# Design review: a minibinder against AF_1993

The site on AF_1993, an uncharacterized protein from Archaeoglobus fulgidus, posed a mixed chemical problem. It presented a strand edge with backbone groups available for hydrogen bonding, a scattering of polar and aliphatic side chains, and a tyrosine-rich segment near the N terminus. A binder had to cover the nonpolar surfaces while finding partners for the polar groups it took out of water.

Target sequence: NYYYEANYDKELVAYDEGVFNDRVHFTSELLGPGTYRIIAGGTGIVEDIEIIDRSGNVVAKHEDTTNLLYGSSNSFVVRVNYAPPNPGEEYEATIEIYRYVEK

Starting 93-residue minibinder: SKVRIVIKITADSAEEAFRLREEILRFATELARKLGIFVLYRIKIEDGRFEIEIFVEAEDPEVAEEFAKRLEQLAREIADQMGVKVEITIEVE

Folding the sequences together gives this model.
Amino acid sequence: NYYYEANYDKELVAYDEGVFNDRVHFTSELLGPGTYRIIAGGTGIVEDIEIIDRSGNVVAKHEDTTNLLYGSSNSFVVRVNYAPPNPGEEYEATIEIYRYVEK
Amino acid sequence: SKVRIVIKITADSAEEAFRLREEILRFATELARKLGIFVLYRIKIEDGRFEIEIFVEAEDPEVAEEFAKRLEQLAREIADQMGVKVEITIEVE
Repeated sequence: NYYYEANYDKELVAYDEGVFNDRVHFTSELLGPGTYRIIAGGTGIVEDIEIIDRSGNVVAKHEDTTNLLYGSSNSFVVRVNYAPPNPGEEYEATIEIYRYVEK
Repeated sequence: SKVRIVIKITADSAEEAFRLREEILRFATELARKLGIFVLYRIKIEDGRFEIEIFVEAEDPEVAEEFAKRLEQLAREIADQMGVKVEITIEVE
């Protein structure tokens, strides 16, 4: 991550937060081609981060991380799925998406 | 047609690994545009070593295979010029 910060600036392109007690998701606007940092956080469970193409198809799904360095030669949408840590329990959900731009 | 390309880079310095990665991604993006295909990539960075996962989706499997072959050739050529070690795996689905 240090190496990207040394050579690129980060531009925040999406941010959201909320308090929930059931399953919810965040869906971004259509993001242009480029390299992004996607950070899903909070006190709940991040079940997955999905990559959706312009036609609405899920083209990738990541269940192994909440901090994803990801990119595409084309436009795409990010969807993050959250769940409560225990049934009915209140939790925070956050999402930050940055686009890397050349300095 | 789906192809997954994994490029693992081991270099003497983090700067060398970063430069090779950037050249690979620049070439992949340009090639994807020329071939009219959709390319996704995930970058993993750990302790000065990094891995690029490249996912290609194309209607024509020959186009996806051409992308993978040309990308592998470029990555190996640049790695050789820089004296950097790469491991490349190509999986067809």

All structures and outcomes here were computed rather than measured, with changes in binding inferred from how a structure prediction model rated each variant's interface.

In the starting model, the binder's second strand paired with the target's strand edge, with backbone hydrogen bonds linking binder Val39, Tyr41 and Ile43 to target Ser73, Gly71 and Leu69, respectively. The binder's first helix lay against target Tyr3, Tyr4, Asn7 and Tyr8. Each mutation was made in the incumbent, the best design up to that point, and judged against it.

1. The mutation p.Thr29Lys was predicted to be probably damaging, and the starting design remained the incumbent. Thr29, on the binder's first helix, had only grazed target Ser73, and lysine found no lasting partner. Elsewhere, binder Arg42 gained packing against target His62, while binder Phe38 lost its contacts with target Asp53 and Val59. A flexible, charged side chain may have had little to offer here, though the loss itself was uncertain.

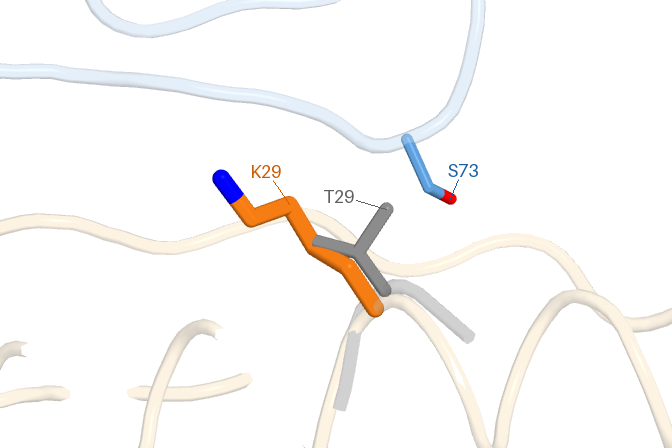
The p.Thr29Lys mutation beside target Ser73, with the old side chain in gray, the new one in orange and the target residue in blue. Dashes in these pictures mark polar contacts in a single prediction; the text counts only contacts that most of the models share.

2. A large predicted loss followed p.Tyr41Thr, which was rejected. From the binder's second strand, Tyr41 had hydrogen-bonded to target Thr35 and the backbone of Gly34, and had rested against Thr35, Gly71 and Ser72. With threonine, the binder could not be placed reliably on the target. Threonine suits strands and can make the same backbone bonds, so the likely deficit was the reach and broad surface of the phenol ring.

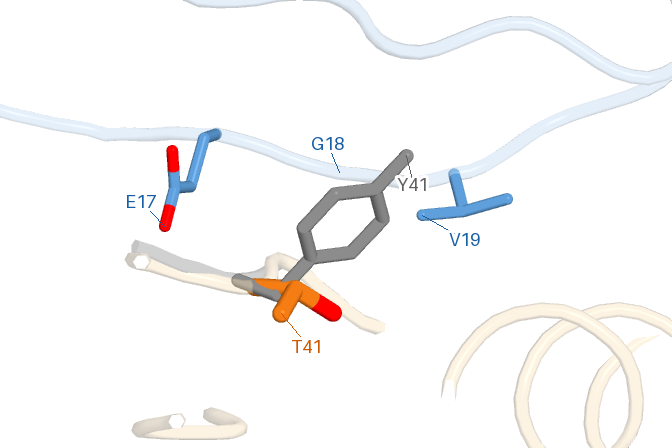
The p.Tyr41Thr mutation with target Glu17, Gly18 and Val19, the old binder superimposed on the new pose.

3. The p.Thr29Leu variant outperformed the start in silico and became the incumbent. Leucine extended from the first helix to sit against target Ser73, where threonine had made only marginal contact. Since the longer lysine had not helped, length alone was an unlikely explanation. A compact nonpolar group probably fitted better beside the paired strands, and leucine's preference for helices may have contributed.

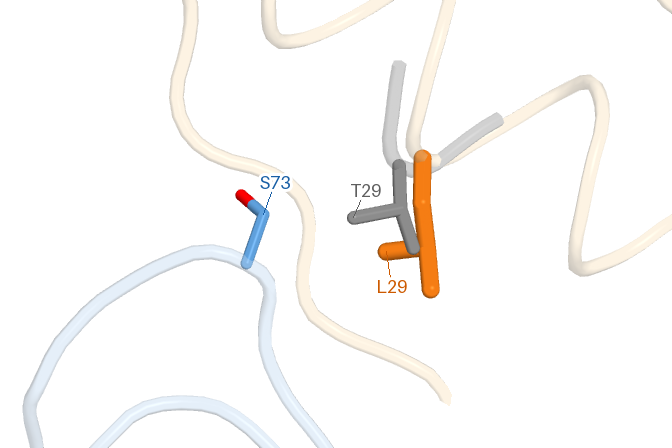
The p.Thr29Leu mutation beside target Ser73.

4. The mutation p.Ile43Asp was predicted to be severely damaging and was dropped. Binder Ile43, on the second strand, had both paired with the backbone of target Leu69 and packed against that residue. The aspartate variant gave no dependable binding arrangement. A carboxylate next to leucine would lose water without gaining a partner, and aspartate's poor strand propensity could also have undermined the pairing.

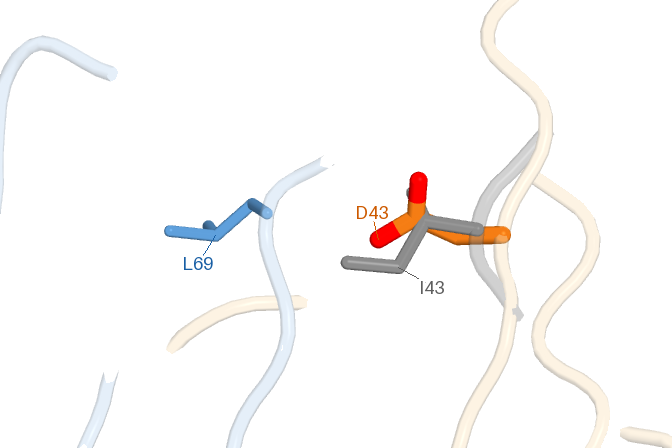
The p.Ile43Asp mutation with target Leu69, the old binder overlaid on the new pose.

5. With p.Arg42Tyr, the design was expected to be a far weaker binder, so arginine stayed. Arg42 had reached from the binder's second strand to form a salt bridge with target Asp64 and a hydrogen bond with His62, while lying along Leu68 and Tyr70. The tyrosine complex was too uncertain to interpret. A ring could supply packing surface, but it presumably could not replace a flexible stem ending in a positive charge.

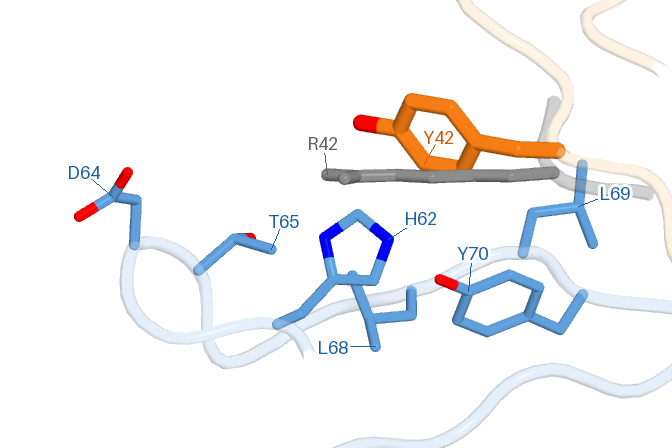
The p.Arg42Tyr mutation among target His62, Asp64, Thr65, Leu68, Leu69 and Tyr70.

6. The p.Ile43Tyr variant underperformed badly in silico, leaving the incumbent unchanged. Isoleucine's backbone pairing and packing with target Leu69 gave way to a model with no trustworthy placement of the binder. Tyrosine may have been too bulky for the space. Taken with the aspartate result, this suggested that the position favored a moderately sized, wholly nonpolar side chain.

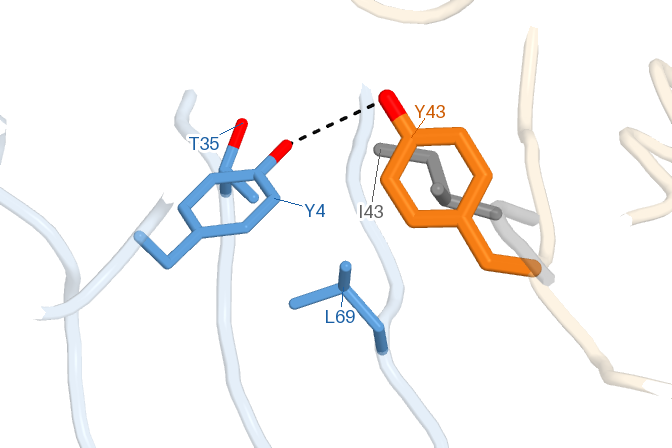
The p.Ile43Tyr mutation with target Tyr4, Thr35 and Leu69.

7. A large predicted gain followed p.Leu25Arg, which joined Leu29 in the incumbent. Leu25, on the binder's first helix, had made no consistent contact with the target, whereas arginine hydrogen-bonded to target Tyr8. Binder Arg26 also gained a hydrogen bond to Tyr8, and binder Glu22 and Ile43 gained packing against target Tyr4. In exchange, binder Phe18 and Arg21 lost their packing against Tyr8 and Tyr4, respectively. A long hydrogen-bond donor seemed well suited to these tyrosines, although the surrounding rearrangement may have supplied part of the benefit.

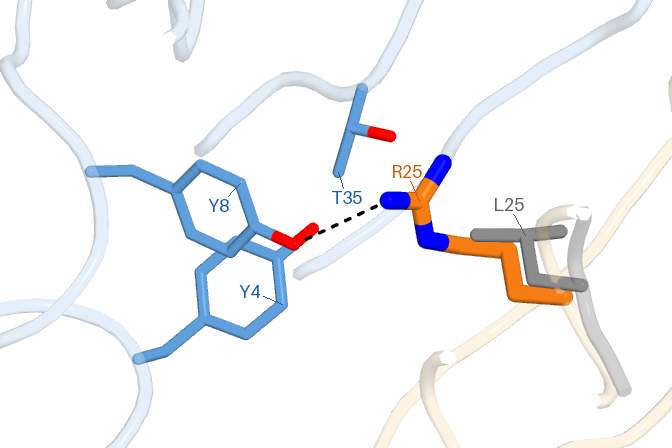
The p.Leu25Arg mutation with target Tyr4, Tyr8 and Thr35.

8. The mutation p.Arg21Met was predicted to be tolerated, with no clear change, and was not carried forward. At this first-helix position, both arginine and methionine only brushed target Tyr4. Binder Val39 gained packing against target Ser73, as did binder Ile45 against target Asn1 and Tyr3, without evident benefit. The positive charge at position 21 appeared dispensable.

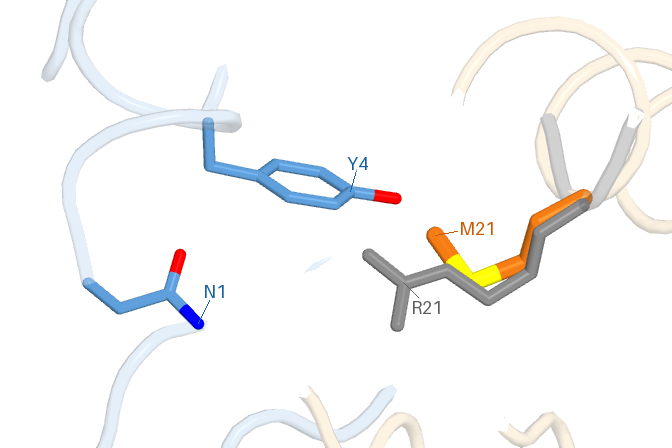
The p.Arg21Met mutation near target Asn1 and Tyr4.

9. The p.Phe38Leu variant was expected to be a much weaker binder and was set aside. Phe38, on the binder's second strand, had lain against target Asp53 and Asn74, and with leucine no convincing complex emerged. Hydrophobicity alone was apparently insufficient. Leucine offered these polar neighbors neither a flat aromatic face nor a hydrogen-bonding side chain, though the contacts did not fully explain so large an effect.

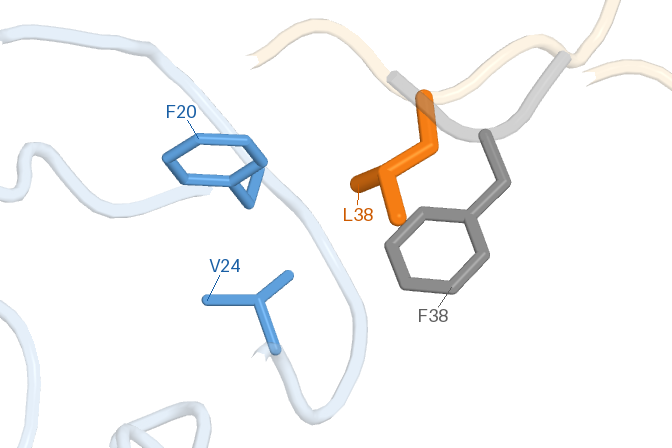
The p.Phe38Leu mutation with target Phe20 and Val24, the old binder superimposed on the new pose.

10. In silico, p.Arg21Ile performed about as well as the incumbent and did not replace it. Isoleucine, like arginine, stayed at the fringe of target Tyr4. Binder Leu40 gained packing against target Ile51 and Ser72, and binder Lys44 formed a salt bridge with target Asp64. Meanwhile, binder Arg26 lost a salt bridge with target Glu102, and binder Phe50 lost contact with target Tyr3. These changes may have roughly cancelled.

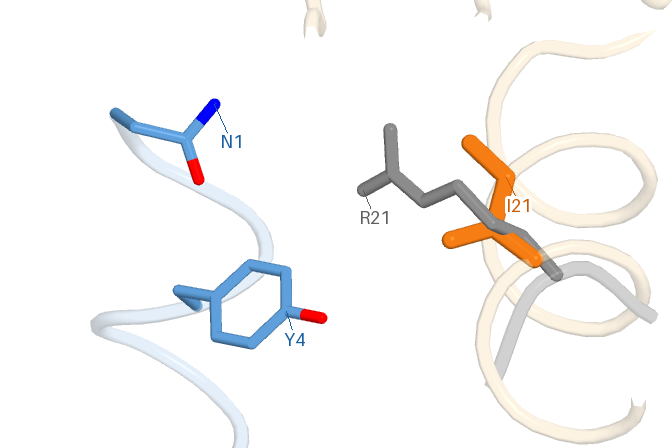
The p.Arg21Ile mutation near target Asn1 and Tyr4.

11. The mutation p.Arg21Leu was predicted to be slightly advantageous and entered the incumbent alongside Arg25 and Leu29. Leucine also made only glancing contact with target Tyr4, but binder Ile45 gained packing against target Tyr3 and Tyr4. Because methionine and isoleucine had been neutral, simply removing the charge could not account for the result. Leucine's shape may have helped indirectly by settling the helix against the binder's strands, but its direct contacts left the small gain unexplained.

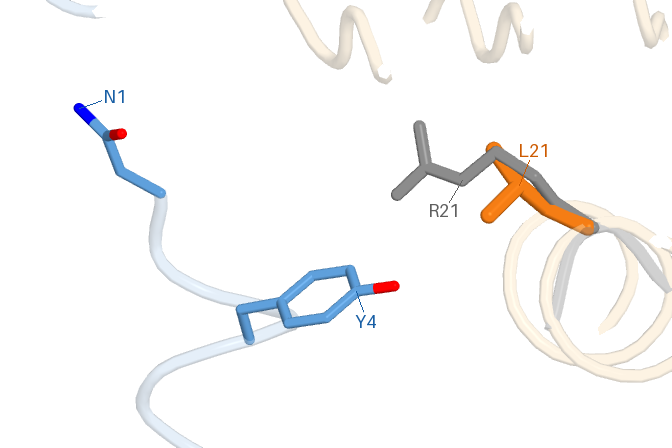
The p.Arg21Leu mutation near target Asn1 and Tyr4.

12. The p.Arg25Asp variant underperformed by a wide margin in silico, and Arg25 was retained. In the incumbent, this arginine had hydrogen-bonded to both target Tyr4 and Tyr8, whereas aspartate merely skimmed target Thr35. Along the helix, binder Ala14 and Phe18 lost packing against target Tyr3 and Asn7, and binder Glu22 lost its hydrogen bond to Tyr4. New contacts from binder Lys2 to target Asp53 and from binder Arg4 to target Val59 did not compensate. Like the original leucine, aspartate lacked arginine's reach and donor groups, which probably mattered more than polarity as such.

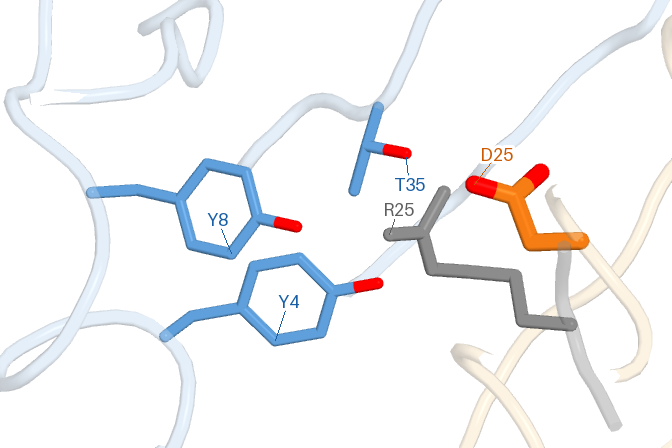
The p.Arg25Asp mutation with target Tyr4, Tyr8 and Thr35.

13. Neither a clear predicted gain nor a loss came from p.Lys44Asn, so the incumbent kept lysine. Lys44, on the binder's second strand, had been only loosely in touch with target Asp64, and asparagine had no regular partner. Neighboring binder Ile45 gained a backbone hydrogen bond with target Asn1. The side chain at position 44 seemed to contribute little to the interface.

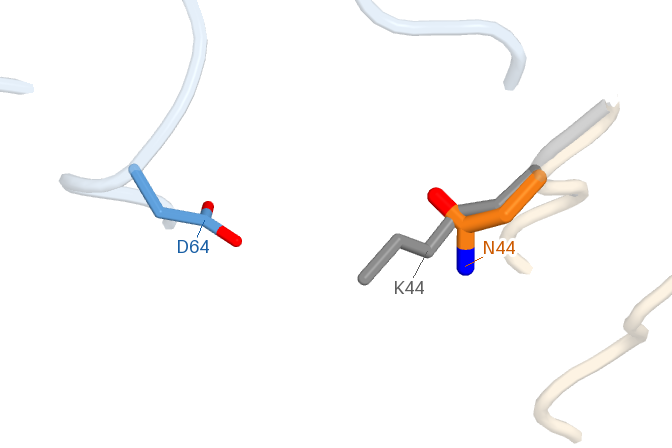
The p.Lys44Asn mutation near target Asp64.

14. With p.Phe38Asn, the design was expected to be a slightly stronger binder, and it became the incumbent. Phenylalanine had rested against target Asp53 and Asn74. Asparagine kept only the Asn74 packing but added a hydrogen bond to that residue, while binder Tyr41 lost its bond to the backbone of target Gly34. Given the leucine result, this polar patch appeared to accept either an aromatic face or a matching amide, with a small predicted preference for the amide.

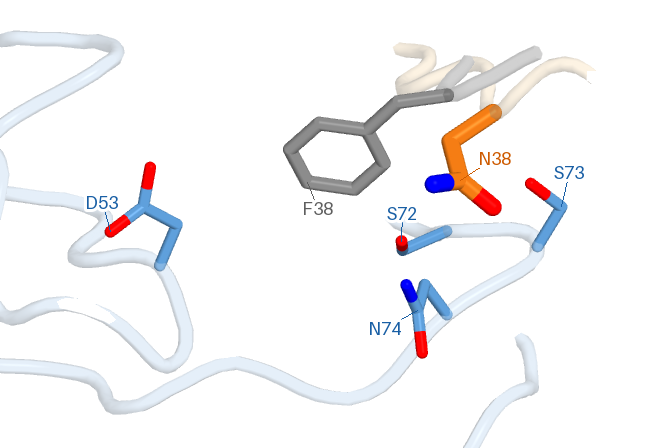
The p.Phe38Asn mutation among target Asp53, Ser72, Ser73 and Asn74.

The best design overall carried p.Arg21Leu/p.Leu25Arg/p.Thr29Leu/p.Phe38Asn. It far outperformed the start in silico, and its interface was modelled with confidence.

Final sequence: SKVRIVIKITADSAEEAFRLLEEIRRFALELARKLGINVLYRIKIEDGRFEIEIFVEAEDPEVAEEFAKRLEQLAREIADQMGVKVEITIEVE

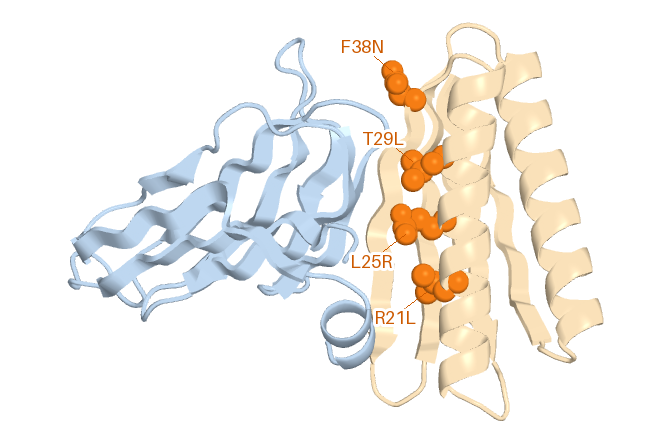
The whole final complex, with the target in pale blue, the binder in pale orange and the side chains that differ from the start as orange spheres.

The predictions favored a binder strand paired with target Leu69, Gly71 and Ser73 and carrying closely matched side chains. These were Tyr41 to cover and hydrogen-bond target Thr35, Arg42 to engage target His62 and Asp64, and the branched, nonpolar Ile43 against target Leu69 and Tyr4. Binder position 38 did best with an amide facing target Asn74, with phenylalanine close behind.

On the binder's helix, the predictions favored a long donor, Arg25, working with Glu22 and Arg26 to hydrogen-bond the target's Tyr4 and Tyr8 patch, and a nonpolar Leu29 against target Ser73. Binder positions 21 and 44 tolerated the replacements tried, with a slight preference for leucine at 21. The binder substitutions to avoid, on this computed evidence, were threonine at 41, tyrosine at 42, aspartate or tyrosine at 43, leucine at 38, aspartate or a return to leucine at 25, and probably lysine at 29.